# Side-chain substitutions in a minibinder against a DUF86 domain-containing protein

The site on this DUF86 domain-containing protein from Pseudomonadota posed a problem of mixed chemistry. Its helices presented leucine, isoleucine and phenylalanine among lysines, glutamates and other polar residues, so a binder had to cover a hydrophobic surface while accommodating the charges around it. All structures were modelled, and every effect on binding reported here came from computation rather than experiment.

Target sequence: MSKLNETKRAYDKIKRLLDDEIRKRTGDSRELARFQETLDIAFYLLGWSQFEYLVRNESKEIVEVGRNTNTIDQYAWKYLADGIKEYPVRKRLDLIFHTKPLIRKELDKDYTVRNEAAHNYKHLPADAKDVSAWLQKLEALVDDFES

Starting binder sequence: DDDDDDDDDDSDERRSRLIDALLEVLDILYDLKKYYKEEVGSDDIVKVIKQVIKMIKKMIKYVKKR

Computed backbone of the complex, before any changes:
Amino acid sequence: MSKLNETKRAYDKIKRLLDDEIRKRTGDSRELARFQETLDIAFYLLGWSQFEYLVRNESKEIVEVGRNTNTIDQYAWKYLADGIKEYPVRKRLDLIFHTKPLIRKELDKDYTVRNEAAHNYKHLPADAKDVSAWLQKLEALVDDFES
Amino acid sequence: DDDDDDDDDDSDERRSRLIDALLEVLDILYDLKKYYKEEVGSDDIVKVIKQVIKMIKKMIKYVKKR
Repeated sequence: MSKLNETKRAYDKIKRLLDDEIRKRTGDSRELARFQETLDIAFYLLGWSQFEYLVRNESKEIVEVGRNTNTIDQYAWKYLADGIKEYPVRKRLDLIFHTKPLIRKELDKDYTVRNEAAHNYKHLPADAKDVSAWLQKLEALVDDFES
Repeated sequence: DDDDDDDDDDSDERRSRLIDALLEVLDILYDLKKYYKEEVGSDDIVKVIKQVIKMIKKMIKYVKKR
């Protein structure tokens, strides 16, 4: 169970009210926009952290299934299993998404955005500002882990 | 009362509604924090959740002062 839907629900509740307040108030609009930027960054960091935990679990599961196969590939899987504990998230994404290279490329960009947001705390780039849709995308990808 | 609202000043009601929404989000975040601490055991995720909670609490304090 991903809990990303709860994170999205929390984000959407605040985002809707902040959007409404910005639309209706001229005197507070700069401060409310700052709250919105902070909200976006905070939920981006949270959503990625939740996703990365699930990526860690899925990568371990893939390797465990592979190493228990009775084929010549089992030795390659055993090599991966010995190292999986030390894999950074990008290598785990390679393992999970090797057959879906466009998604893998998008997630690499998302991880770069997350790292810059964690370091700078300025604001998300324009193409990453739809945090609600992004959380939905992550949830959809995680749902595929369980199939 | 026939819905004459309202471009008038209802800022106290709007402020209260925003505070209520922020409190609901805090409830969600505390539930998430409990889950990741107790069921998952991830200090990393719990740390991020604590930072989000801190931000929401700051927003609540700011909204209350306005």

The 66-residue minibinder met the site with two helices. Each candidate was built on, and compared with, the best design up to that point, called the template.

## Y36S

Binder Y36, in the first helix, lay against target K3 and Q50 and hydrogen-bonded to Q50 and the backbone of S2. When Y36S was introduced, predicted affinity fell sharply. The candidate could not be placed reliably on the target, so its contacts were unknown. Serine retained a hydroxyl but probably lacked the reach and surface to replace tyrosine.

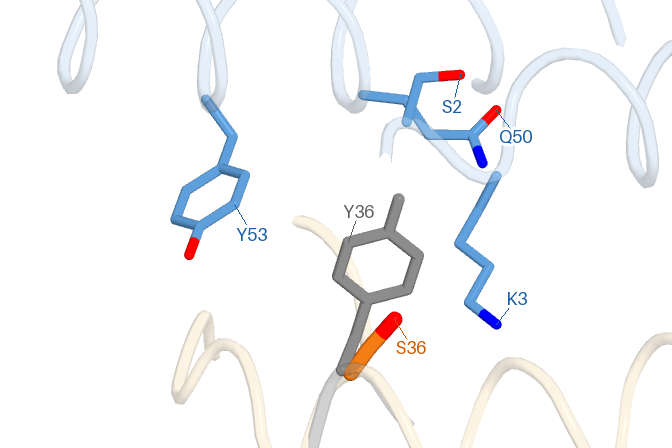
Y36S is overlaid on the template's pose near target S2, K3, Q50 and Y53, with the old side chain gray, the new one orange and target residues blue. Here and below, any dashes link polar atoms that lie close in one sampled model; the text follows the consensus of the predictions, so the two can differ.

## E24Q

Binder E24, in the first helix, formed a salt bridge with target K13. Predicted binding strength for the E24Q candidate was about level with the template, which was retained. Q24 hydrogen-bonded to the same lysine, suggesting that a neutral polar partner could stand in for the charge.

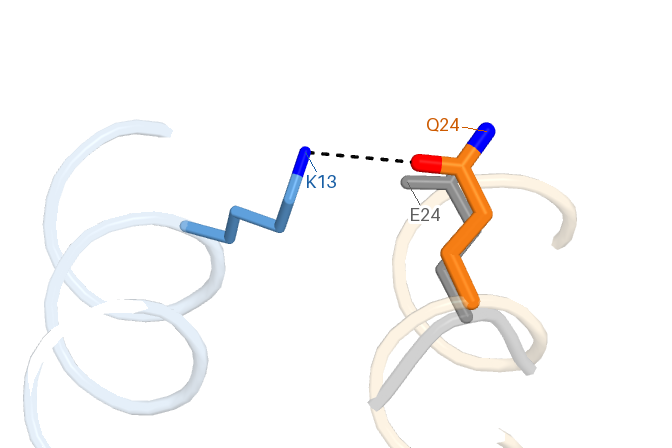
E24Q is shown with target K13.

## L18F

Binder L18, early in the first helix, rested against target L17. With L18F in place, the binder was predicted to outbind the template by a wide margin. F18 kept that contact and extended to target E21, which also gained a salt bridge with binder R66. The longer reach and the added ion pair may both have contributed. This candidate became the template.

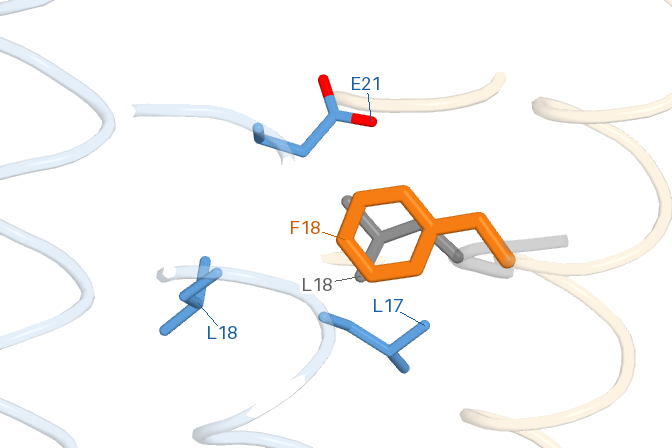
L18F is shown with target L17, L18 and E21.

## Y62L

Binder Y62, late in the second helix, contacted target E31 and F35 and hydrogen-bonded to the backbone of D28. The computed result for Y62L was a loss in affinity, and it was discarded. L62 only grazed target E31. Binder M59 also lost target I14, while binder R66 lost its bonds to target E21 and the T26 backbone. Leucine was probably too small to hold this end of the helix in place.

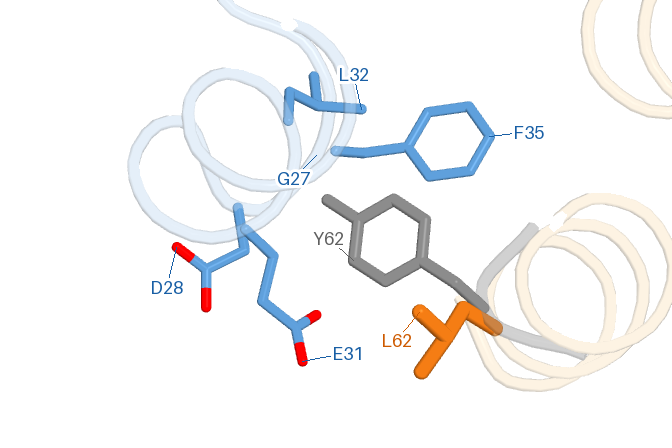
Y62L is shown with target G27, D28, E31, L32 and F35.

## R14A

Binder R14, in the first helix, sat close to the like charge of target K24. With R14A included, the binder was expected to underperform the template, so arginine stayed. A14 made no persistent contact with the target. Removing an apparent repulsion might have been expected to help, and the contacts did not explain the loss.

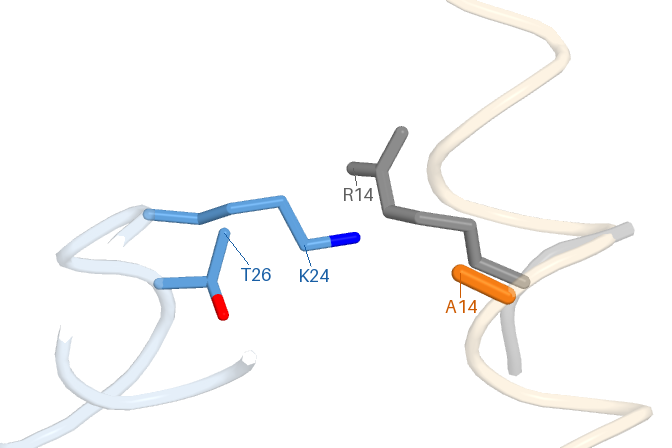
R14A is shown with target K24 and T26.

## I49T

Binder I49, in the second helix, lay against target L46. When I49T was introduced, predicted affinity held, and the template was unchanged. The smaller, more polar threonine barely reached that leucine, which suggested that the original contact contributed little.

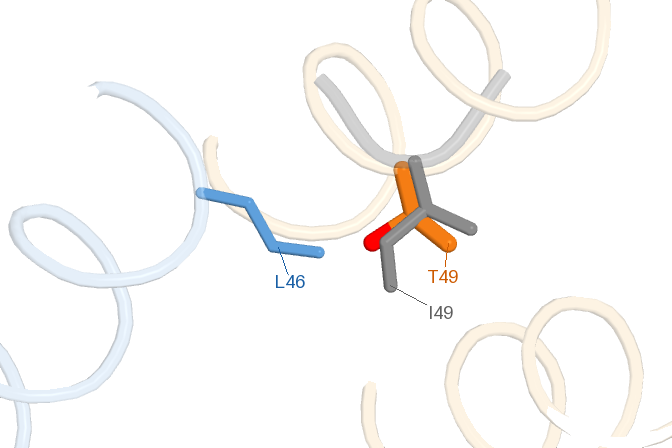
I49T is shown with target L46.

## Y62W

Y62W replaced the binder tyrosine that contacted target E31, F35 and the D28 backbone. Predicted binding strength for this candidate was higher than for the template. W62 gave up the backbone hydrogen bond but covered target L32 as well as E31 and F35. Together with the leucine result, this suggested that a broad aromatic surface mattered more here than the hydroxyl. Y62W was carried forward alongside L18F.

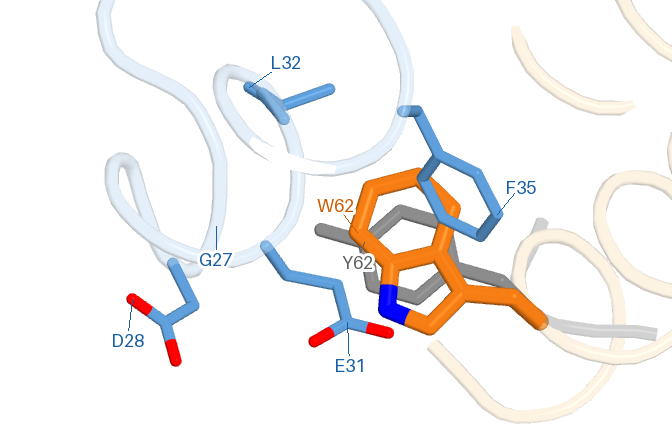
Y62W is shown with target G27, D28, E31, L32 and F35.

## M59Y

Binder M59, in the second helix, bridged target I14 and F35. With M59Y in place, the binder was predicted to match the template, and methionine was kept. Y59 touched target F35 but not I14, and binder W62 lost its own contact with F35. The new ring may have taken over surface that its neighbor had already covered.

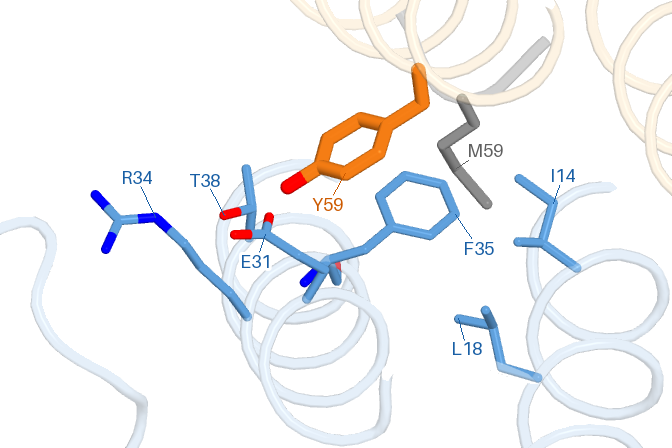
M59Y is shown with target I14, L18, E31, R34, F35 and T38.

## I56P

Binder I56, midway along the second helix, contacted target I14. The computed result for I56P was a gain in affinity, and it joined the template. P56 had no persistent target contact. Binder M55 gained target F35 and lost A42, while binder L22 and V25 lost target I14 and A10, respectively. Proline usually disrupts or bends a helix and may have reseated this one, but the contacts offered no clear explanation for the gain.

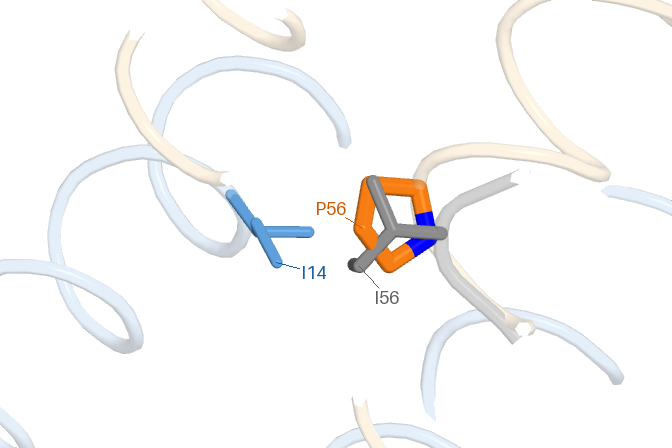
I56P is shown with target I14.

## F18Q

Binder F18 lay across target L17 and E21. With F18Q included, the binder was expected to track the template closely, and phenylalanine was retained. Q18 still touched target L17 and now hydrogen-bonded to E21. Binder V25 regained target A10, while binder A21 lost target L17. Glutamine and phenylalanine both engaged the glutamate and the original leucine did not, so reach may have mattered more than aromaticity.

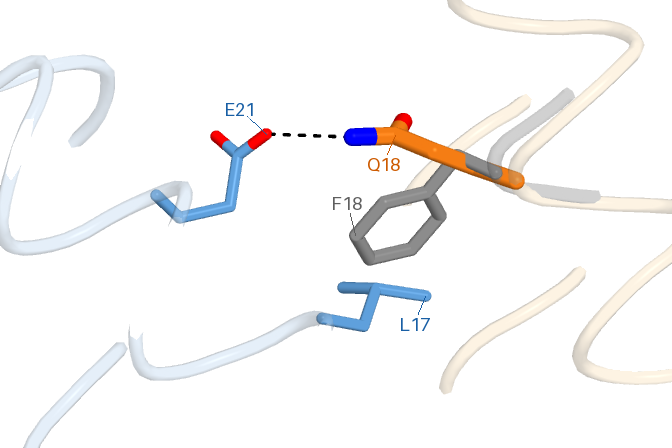
F18Q is shown with target L17 and E21.

## Y36F

In this template, binder Y36 contacted target K3 and Q50 and hydrogen-bonded to the latter. When Y36F was introduced, predicted affinity dropped steeply, and the candidate was rejected. F36 preserved the ring contacts but could not form the hydrogen bond, and binder L32 lost target E6. Because only the hydroxyl had been removed, its bond to target Q50 was the likely source of the difference.

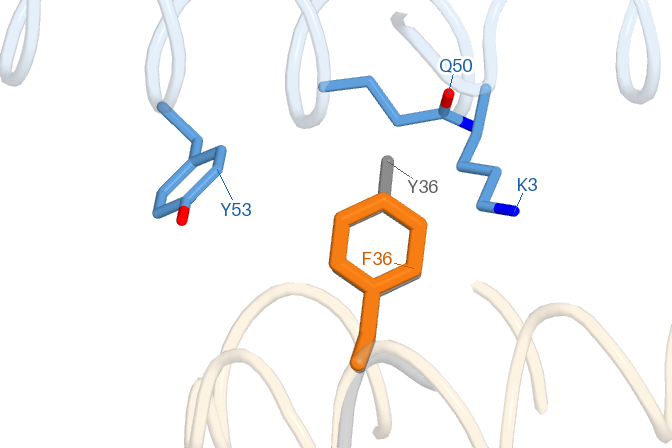
Y36F is shown with target K3, Q50 and Y53.

## Y36A

Y36A removed both the ring and the hydroxyl that the binder presented to target K3 and Q50. Predicted binding strength was far lower than for the template, so tyrosine remained. The binder adopted a different pose, with A36 against target F35. The serine, phenylalanine and alanine results together implied that the position needed a hydroxyl held out on a long, rigid side chain.

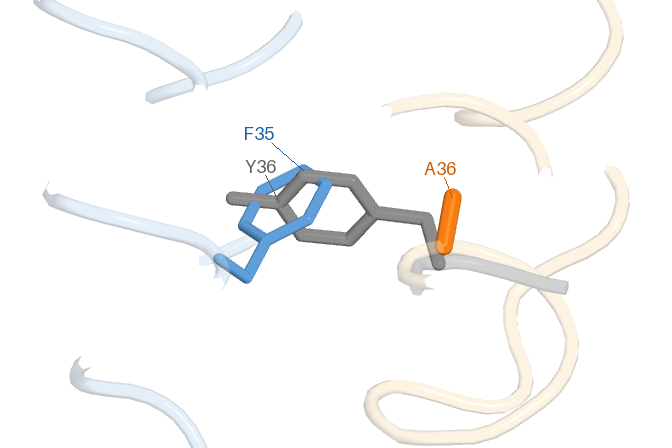
Y36A is shown with target F35, with the old binder overlaid on the new pose.

## L32M

Binder L32, in the first helix, contacted target K3 and E6. With L32M in place, the binder was predicted to perform much like the template, which was kept. M32 retained target E6 and exchanged K3 for T7, apparently trading one nonpolar contact for a comparable one.

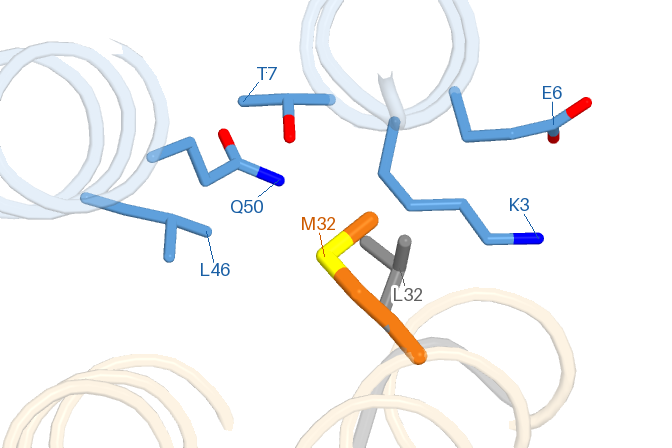
L32M is shown with target K3, E6, T7, L46 and Q50.

## V25M

Binder V25, in the middle of the first helix, sat against target K13 and I14. The computed result for V25M was a large loss in affinity, and it was not adopted. M25 kept target I14 and reached F43 but left K13. Binder F18 and L22 gained target L18 and I14, respectively, while binder L22, M55 and M59 lost target L17, F35 and I14, respectively. The longer side chain probably crowded a close-fitting spot and disturbed both helices.

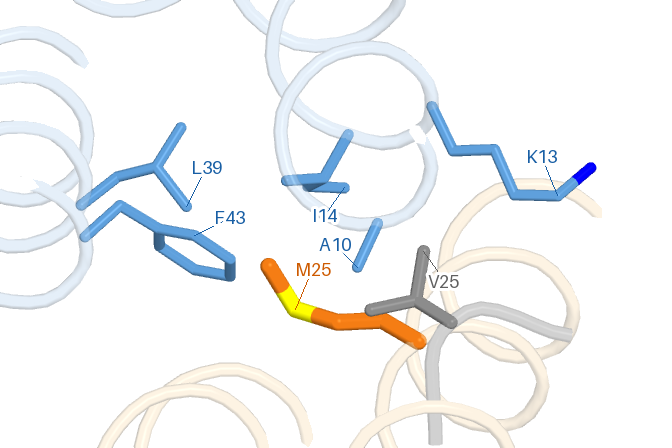
V25M is shown with target A10, K13, I14, L39 and F43.

## I45V

Binder I45, early in the second helix, contacted target S49 and Y53. With I45V included, the binder was expected to stay level with the template, and isoleucine was kept. V45 retained only target S49, suggesting that the contact with Y53 from this position was dispensable.

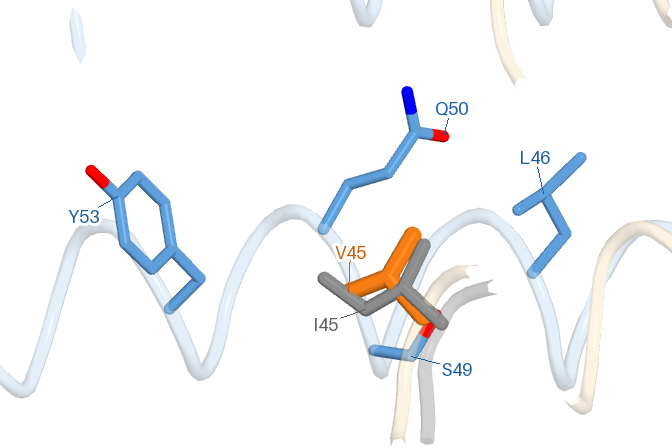
I45V is shown with target L46, S49, Q50 and Y53.

## L22K

Binder L22, in the first helix, rested against target L17. When L22K was introduced, predicted affinity fell greatly, and the substitution was discarded. No dependable binding arrangement emerged for the candidate. A positive charge was probably costly beside the hydrophobic target I14 and L17, and target K13 may have added repulsion.

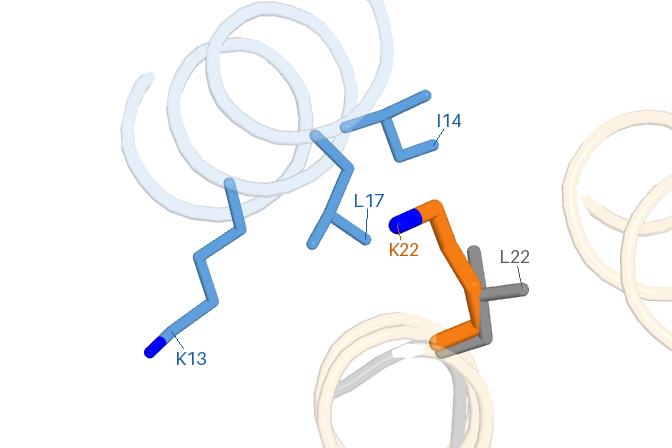
L22K is overlaid on the template's pose near target K13, I14 and L17.

## K58N

Binder K58, in the second helix, made only glancing contact with target F35. Predicted binding strength for the K58N candidate was similar to that of the template, which was retained. N58 was equally marginal, consistent with a position at the rim of the interface.

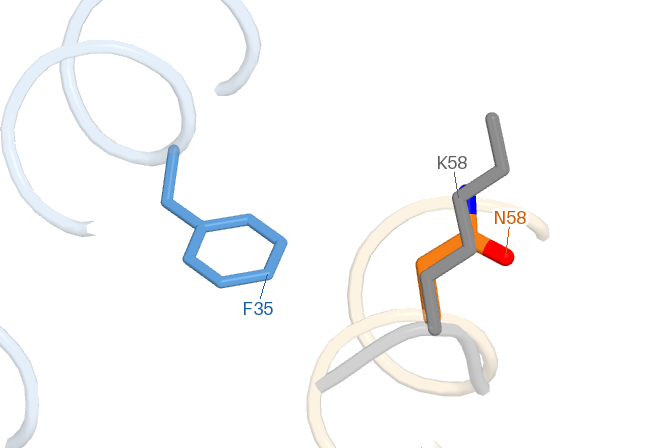
K58N is shown with target F35.

## V40I

Binder V40, at the end of the first helix, lay against target Y53. With V40I in place, the binder was predicted to match the template, and valine stayed. I40 touched the same ring, and its extra carbon apparently found nothing further to cover.

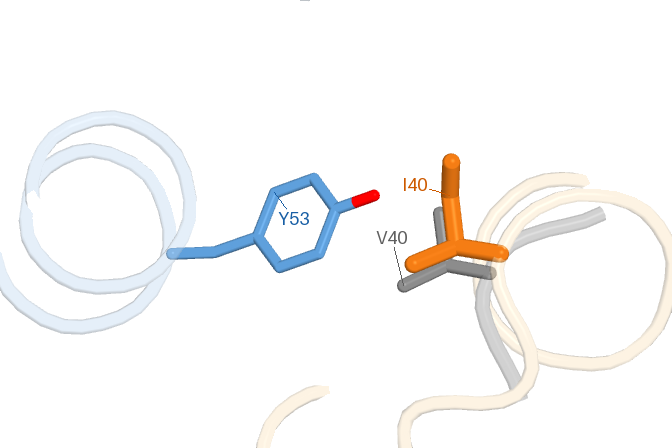
V40I is shown with target Y53.

## Final design and interface requirements

The best design was L18F+I56P+Y62W. Its interface was modelled with confidence, and it was predicted to bind far more strongly than the starting binder.

Final binder sequence: DDDDDDDDDDSDERRSRFIDALLEVLDILYDLKKYYKEEVGSDDIVKVIKQVIKMPKKMIKWVKKR

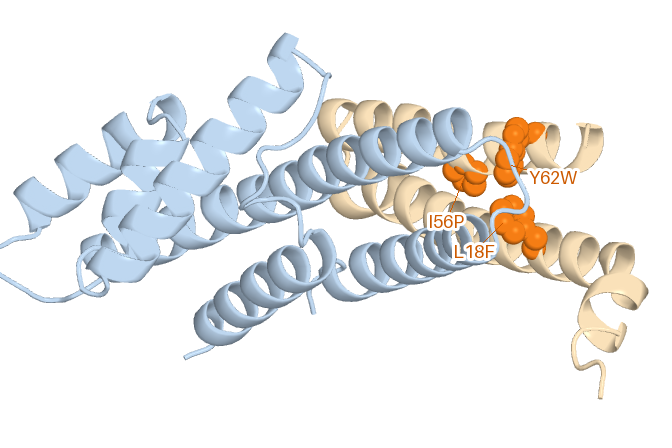
The final complex is shown with the target pale blue, the binder pale orange and the side chains that differ from the start as orange spheres.

The predictions favored a hydrophobic center secured at both ends. At one end, binder position 36 needed tyrosine, with its ring against target K3 and its hydroxyl bonded to Q50. At the other, they favored a large aromatic at binder position 62, with tryptophan covering target E31, L32 and F35, and a residue at binder position 18 that spanned target L17 and E21, either phenylalanine or glutamine. In between, they favored compact valine at binder position 25 and nonpolar leucine at 22. Proline at 56 and arginine at 14 were also preferred, for reasons that remained unclear.

Binder positions 24, 32, 40, 45, 49, 58 and 59 each tolerated the substitution tried, without predicted gain. The modelled outcomes argued against shortening binder Y36 or removing its hydroxyl, lengthening V25, placing lysine at 22, truncating R14, or replacing the ring at 62 with a smaller aliphatic side chain.